The target, a peptidase S8/S53 domain-containing protein from Bacillota, had this sequence: MKKIKIGIIDGYYRNDEEKNIITVNNSKIQNINNFHTKIILDLIKNKLGDSCERNIEFVILPILNLNNFGELRDLYWALEKCLLMDVDIINVSLGTNRVIKNKIIDKLIGELKKKGC

The starting binder was this nanobody: QVQLQESGGGLVAAGGSLRLSCAASGNIFSSATMGWYRQAPGKERELVASISSSGNTLYADSVKGRFTISRDNAKNTVYLAMASLKPEDTAVYYCAAKVFRSIGGSPGVLILLDYWGQGTQVTVSS

This is the structural model for those sequences.
Amino acid sequence: MKKIKIGIIDGYYRNDEEKNIITVNNSKIQNINNFHTKIILDLIKNKLGDSCERNIEFVILPILNLNNFGELRDLYWALEKCLLMDVDIINVSLGTNRVIKNKIIDKLIGELKKKGC
Amino acid sequence: QVQLQESGGGLVAAGGSLRLSCAASGNIFSSATMGWYRQAPGKERELVASISSSGNTLYADSVKGRFTISRDNAKNTVYLAMASLKPEDTAVYYCAAKVFRSIGGSPGVLILLDYWGQGTQVTVSS
Repeated sequence: MKKIKIGIIDGYYRNDEEKNIITVNNSKIQNINNFHTKIILDLIKNKLGDSCERNIEFVILPILNLNNFGELRDLYWALEKCLLMDVDIINVSLGTNRVIKNKIIDKLIGELKKKGC
Repeated sequence: QVQLQESGGGLVAAGGSLRLSCAASGNIFSSATMGWYRQAPGKERELVASISSSGNTLYADSVKGRFTISRDNAKNTVYLAMASLKPEDTAVYYCAAKVFRSIGGSPGVLILLDYWGQGTQVTVSS
């Protein structure tokens, strides 16, 4: 069964114990786990459930520094990278408050359910 | 609305060369990432090469140095130049076009839309 690739355009995150996370290299961004990015991943996982998570691969595209600033050019780089890497669905919650971020994640979950998750 | 038509497949001896073409109709070519995929019997379809609308490329490790993807935006056509062909390159080759579609306005969730051609057979004899 083919895994669903979810692109996370946010800050840096890596955890070598999580085999379903791929972090794309971006030399502009420090290799220090971004708290905001971890929160986004945890919110998605909490709403997915265990059986669905096994069929998912997260692709992290870091464009935010540790102060959560990023440039528009880096967003375009990340979107292009997602297309090249066959990412199936992309979550982008840049510059949004917590209420809007939850609405974005709910939309993401809805689309994953349509894909059999 | 979007139609992709592959051509240029055929039978070729090992070590030979072949050039695949994919003509796209519809209004998405200039913004799309175009790709070539292949599927051998009993195997999953795999990415061979892709090229973004800005000309950036990505190749499968198995074809690096042997295959070249290119695009001609004036002709709405993407090409795959295949050199130093090996029997393991034998497969049906598919052209694909990929675009983003936003759901719900400003950037939040983007869905990739895939459009596929019907495929062209490439057979490399030993």

The site combined helices bearing target Glu80, Leu83, Leu84 and Glu111, a loop with Asp86 and Asp88, and a strand through Ile89 and Ile90. The binder's CDR3 ran along that strand, backbone to backbone, while CDR2 met target Glu80. Numbering is sequential along each chain, not an antibody scheme, and residues are the binder's unless assigned to the target. All structures and outcomes were computed predictions, not measurements.

We began with Leu58Val+Leu110Val. Leu58 grazed target Leu84, while Leu110 lay against target Ile90 and hydrogen-bonded to its backbone. The predicted effect was negative. The model could not place this variant reliably, so no new contacts explained the loss.

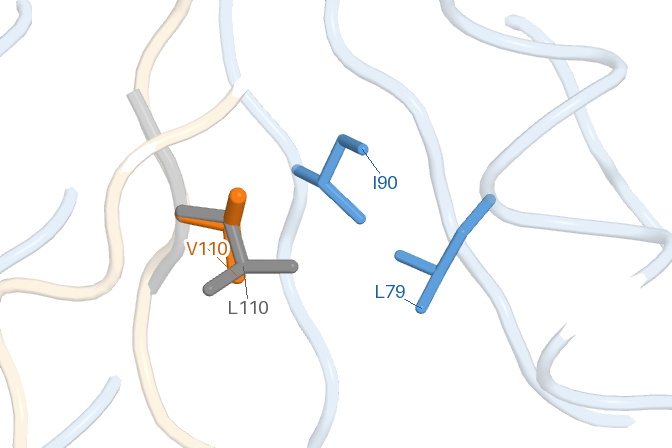
Leu110Val near target Leu79 and Ile90, with the old side chain gray, the new one orange and target residues blue. These views use one predicted model apiece and draw its polar contacts as dashes; the text follows the consensus of the predictions, so the two can differ.

Ser52Ala+Leu58Val+Val109Thr repeated one of those mutations. Ser52 touched target Leu84 and hydrogen-bonded to target Glu80, and Val109 sat among target Ile89, Ile104, Lys107 and Leu108. Predicted affinity was about the same, and the start remained the running best. Ala52 lost the hydrogen bond, Val58 met target Leu84, and Thr109 kept target Leu108 while bonding to the backbone of target Ile104. Gains and losses may have cancelled.

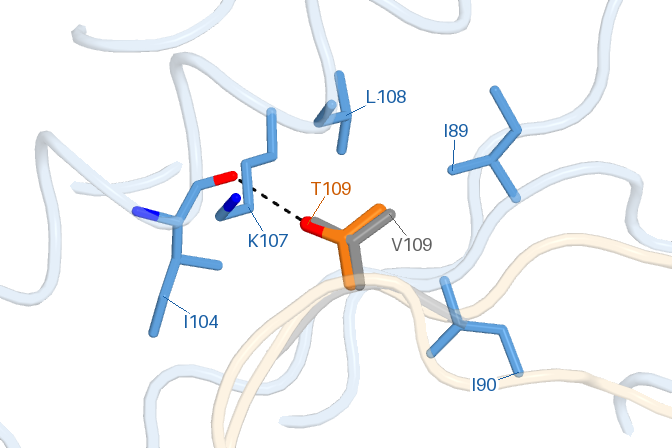
Val109Thr among target Ile89, Ile104, Lys107 and Leu108.

Thr33Ala+Lys98Arg changed a CDR1 residue resting on target Leu83 and a CDR3 residue salt-bridged to target Asp86. By the model, this variant was less likely to bind. Its pose was uncertain, and either mutation could have been responsible.

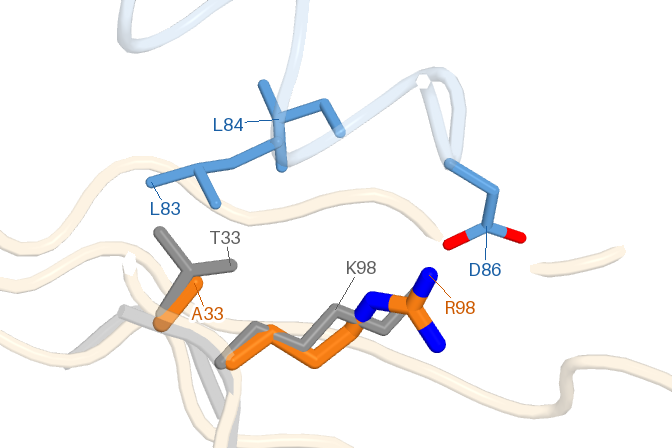
Thr33Ala and Lys98Arg beside target Leu83, Leu84 and Asp86.

Next came Asn56Trp+Val99Pro+Ile111Lys. Asn56 hydrogen-bonded to target Glu80, Val99 brushed target Leu83, and Ile111 rested on target Ile89 and Glu111. The combination was predicted to be damaging, with no dependable structure to show why.

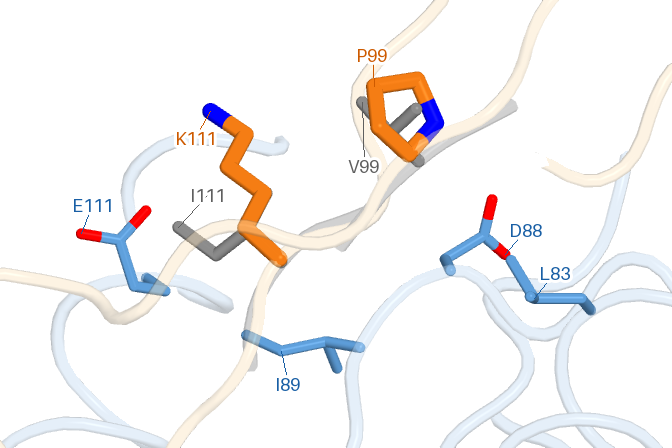
Val99Pro and Ile111Lys with target Leu83, Asp88, Ile89 and Glu111.

Phe100Leu+Ile103Val trimmed two CDR3 side chains. Phe100 contacted target Cys82, Leu83 and Ile90, and Ile103 contacted target Glu111. The modelled interface improved, making this the running best. Leu100 exchanged target Cys82 for Leu79, and Val103 kept its partner. Elsewhere, Ser50 and Lys98 gained hydrogen bonds to the backbone of target Leu84 and Leu83, respectively. Perhaps the smaller pair let the binder settle more snugly against the helix.

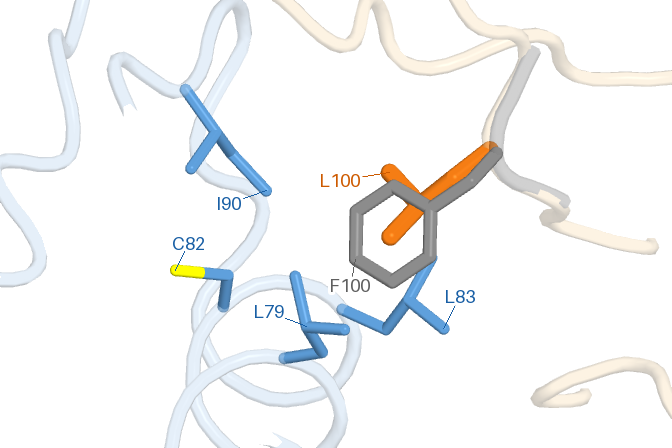
Phe100Leu among target Leu79, Cys82, Leu83 and Ile90.

On that background, Asn56Lys+Lys98His+Ile111His altered the residues that met target Glu80, Leu83 and Asp86, and Ile89 and Glu111, in that order. Predicted affinity was far lower. No trustworthy pose emerged, though histidine, shorter than lysine and mostly neutral, would probably sustain the salt bridge to target Asp86 poorly.

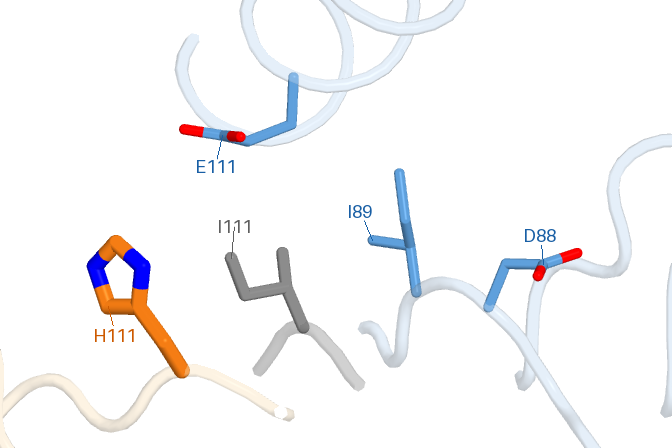
Ile111His near target Asp88, Ile89 and Glu111, with the variant laid onto the earlier design's pose.

Gly104Tyr+Gly108Phe+Ile111Tyr put aromatic rings into CDR3. Gly104 skimmed target Lys107, Gly108 paired with the backbone of target Val92, and Ile111 lay on target Ile89 and Glu111. The predicted effect was negative. Phe108 kept the backbone bond and added packing against target Val92, Thr96 and Ile104, Tyr104 gained nothing, and Tyr111 lost target Glu111. The added packing apparently did not repay the costs of the combination.

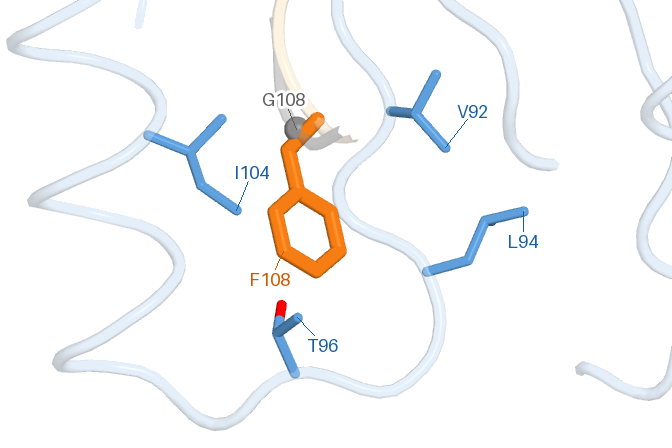
Gly108Phe beside target Val92, Leu94, Thr96 and Ile104.

Leu112Pro was a single CDR3 mutation. The leucine touched target Leu83, Asp86, Val87 and Asp88, sharing a backbone hydrogen bond with the last. Predicted affinity was far higher, and this became the running best. Pro112 kept target Leu83 and Asp88 but, having no amide hydrogen, gave up the bond. Leu110 now reached target Leu79, while Lys98 lost its bond to target Leu83. These contacts hardly explained so large a gain, though proline may have stiffened the loop in a suitable shape.

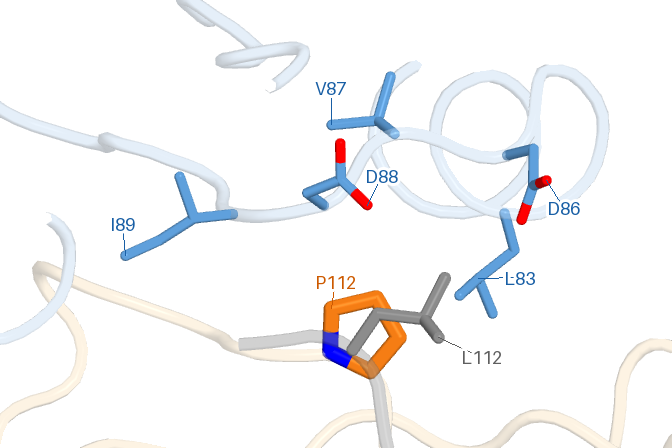
Leu112Pro with target Leu83, Asp86, Val87 and Asp88.

Val109Ser+Ile111His made two CDR3 residues polar. Both touched target Ile89, with Val109 also reaching target Ile104, Lys107 and Leu108, and Ile111 target Glu111. The modelled interface deteriorated sharply. His111 kept its partners and added a hydrogen bond to target Glu111, but Ser109 made only glancing contacts, and Leu110 and Pro112 lost some packing. Serine was plausibly too small and polar for that largely hydrophobic patch.

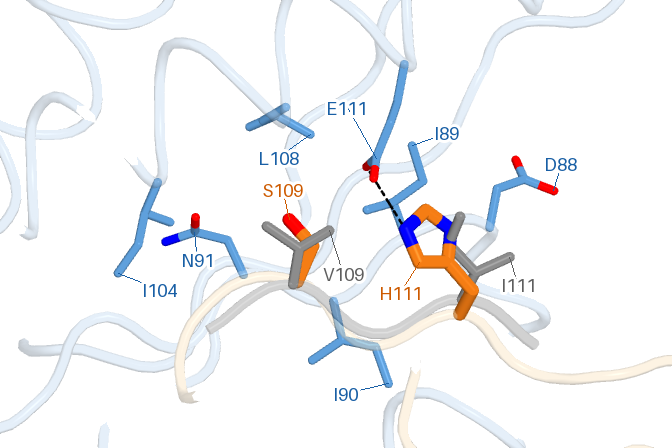
Val109Ser and Ile111His among target Ile89, Ile104, Leu108 and Glu111.

Asn56Glu+Leu100Arg introduced two charges. Asn56 by then only brushed target Glu80 and Leu84, whereas Leu100 nestled among target Leu79, Leu83 and Ile90. The model made this variant less likely to bind. Glu56 formed a salt bridge with target Lys81, but Arg100 lost target Ile90, and Leu110 lost target Leu79. A charge in hydrophobic surroundings may have cost more than the bridge returned.

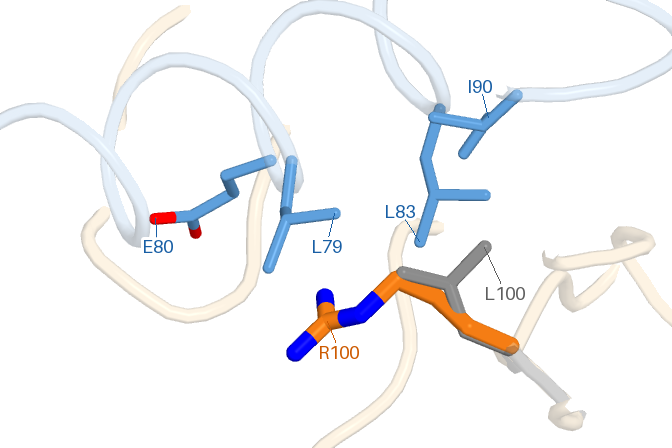
Leu100Arg near target Leu79, Glu80, Leu83 and Ile90.

In Ser52Ile+Gly104Pro, the serine had lain against target Glu80 and Leu84, and the glycine had grazed target Lys107. The pair was predicted to be severely damaging. Pro104 stayed peripheral and Ile52 kept only target Glu80. Thr33 and Ser50 lost contacts with target Leu84, as did Tyr37 with target Asp86, suggesting that bulk at 52 or a reshaped CDR3 had shifted the binder.

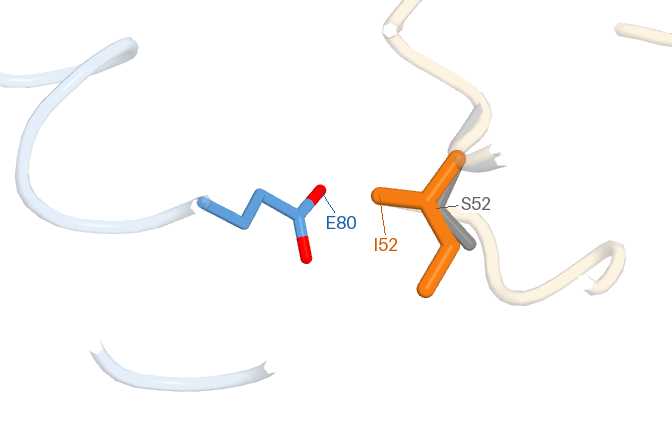
Ser52Ile beside target Glu80, with the old binder laid onto the new pose.

Leu100Tyr+Val103Ile enlarged the residue facing target Leu79, Leu83 and Ile90 and the one facing target Glu111. The predicted effect was strongly negative. Tyr100 hydrogen-bonded to the backbone of target Cys82 and Val87 but left target Leu79, while Ile103 kept the same partner. This resembled the starting pair, and burying a hydroxyl may have added a further penalty.

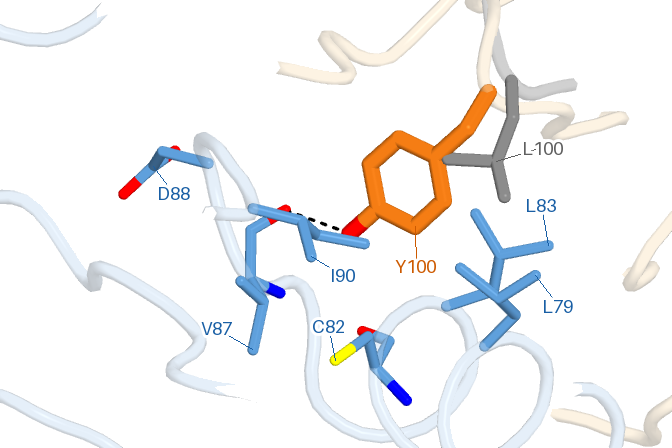
Leu100Tyr among target Leu79, Cys82, Leu83, Val87 and Ile90.

Lys98Arg+Val109Ala revisited the salt bridge to target Asp86 and the valine between target Ile89 and the Ile104 helix. Predicted affinity fell steeply. Arg98 retained the bridge and bonded to the backbone of target Leu83 and Val87, yet Ala109 reached only target Leu108. Underfilling that patch seemed a likely cause, although the arginine was never tested alone.

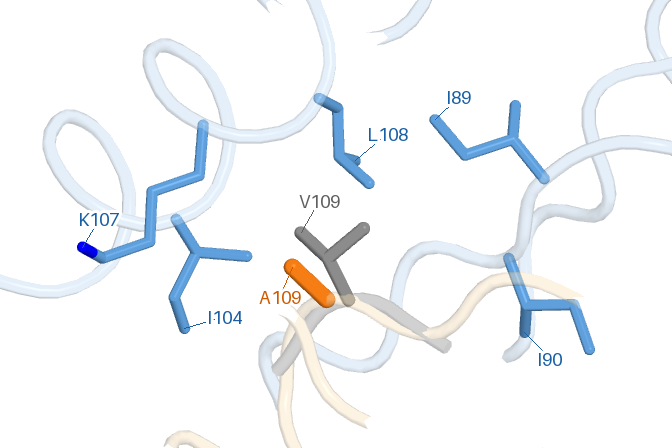
Val109Ala with target Ile89, Ile104, Lys107 and Leu108.

Ser54Val+Ile111Phe replaced a CDR2 serine hydrogen-bonded to target Glu80 and the isoleucine on target Ile89 and Glu111. By the model, binding became much less likely. Phe111 added target Lys115, but Val54 made no lasting contact. Thr33 came away from target Leu83 and Leu84, Tyr37 lost its hydrogen bond to target Asp86, and Asp114 approached that same negative charge. Losing a polar anchor while adding a ring may have tilted the binder.

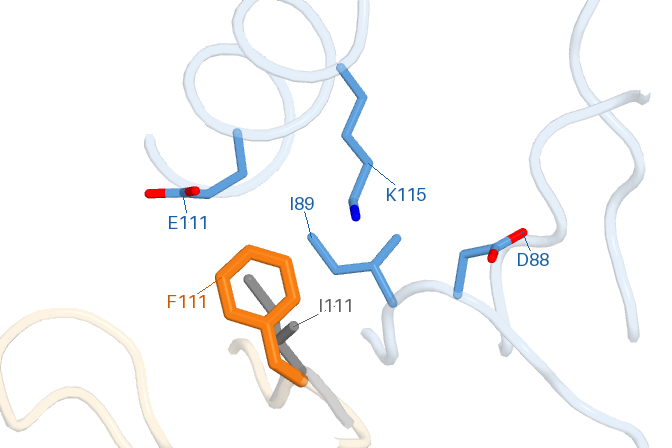
Ile111Phe near target Asp88, Ile89, Glu111 and Lys115.

Ser54Arg+Leu110Phe+Pro112Arg also changed the serine at target Glu80. Leu110 lay against target Leu79 and Ile90, and Pro112 against target Leu83 and Asp88. The set was predicted to be advantageous and became the running best. Arg54 formed a salt bridge with target Glu80, and Phe110 extended its packing to target Val92. Arg112 restored the backbone bond with target Asp88, salt-bridged to it, and bonded to the backbone of target Asp86 and Val87. Positive charges probably suited this acidic surface, and the ring its hydrophobic neighbor, but their contributions could not be separated.

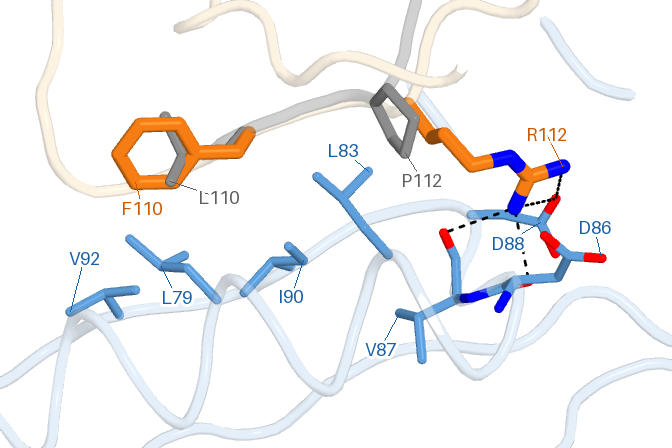
Leu110Phe and Pro112Arg with target Leu79, Asp86, Asp88, Ile90 and Val92.

That variant was the best overall, with predicted affinity far above the start. It carried Ser54Arg+Phe100Leu+Ile103Val+Leu110Phe+Leu112Arg, and its sequence was: QVQLQESGGGLVAAGGSLRLSCAASGNIFSSATMGWYRQAPGKERELVASISSRGNTLYADSVKGRFTISRDNAKNTVYLAMASLKPEDTAVYYCAAKVLRSVGGSPGVFIRLDYWGQGTQVTVSS

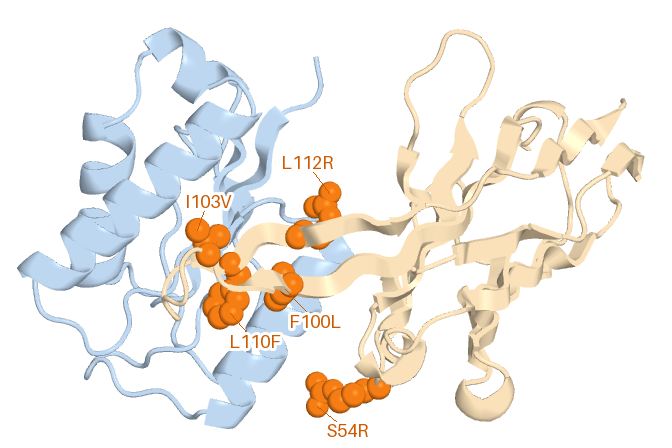
The whole final complex, with the target pale blue, the binder pale orange and side chains that differ from the start as orange spheres.

So what did this target want? The predictions favored a CDR3 whose backbone at 108, 110 and 112 paired with target Val92, Ile90 and Asp88, supported by well-sized hydrophobic side chains: leucine at 100, valine at 103 and 109, phenylalanine at 110 and isoleucine at 111. Around that core they favored partners for the target's acids, with Arg54 and a small residue at 52 facing target Glu80, Tyr37 and Lys98 facing target Asp86, and Arg112 facing target Asp88. Proline also served well at 112, and was the only mutation tested alone.

The predictions went against variants with serine or alanine at 109, arginine or tyrosine at 100, branched hydrophobic residues at 52 or 54, or any replacement tried at 98 or 111, although each came with other mutations. New hydrogen bonds and salt bridges were favored when the existing hydrophobic packing survived alongside them.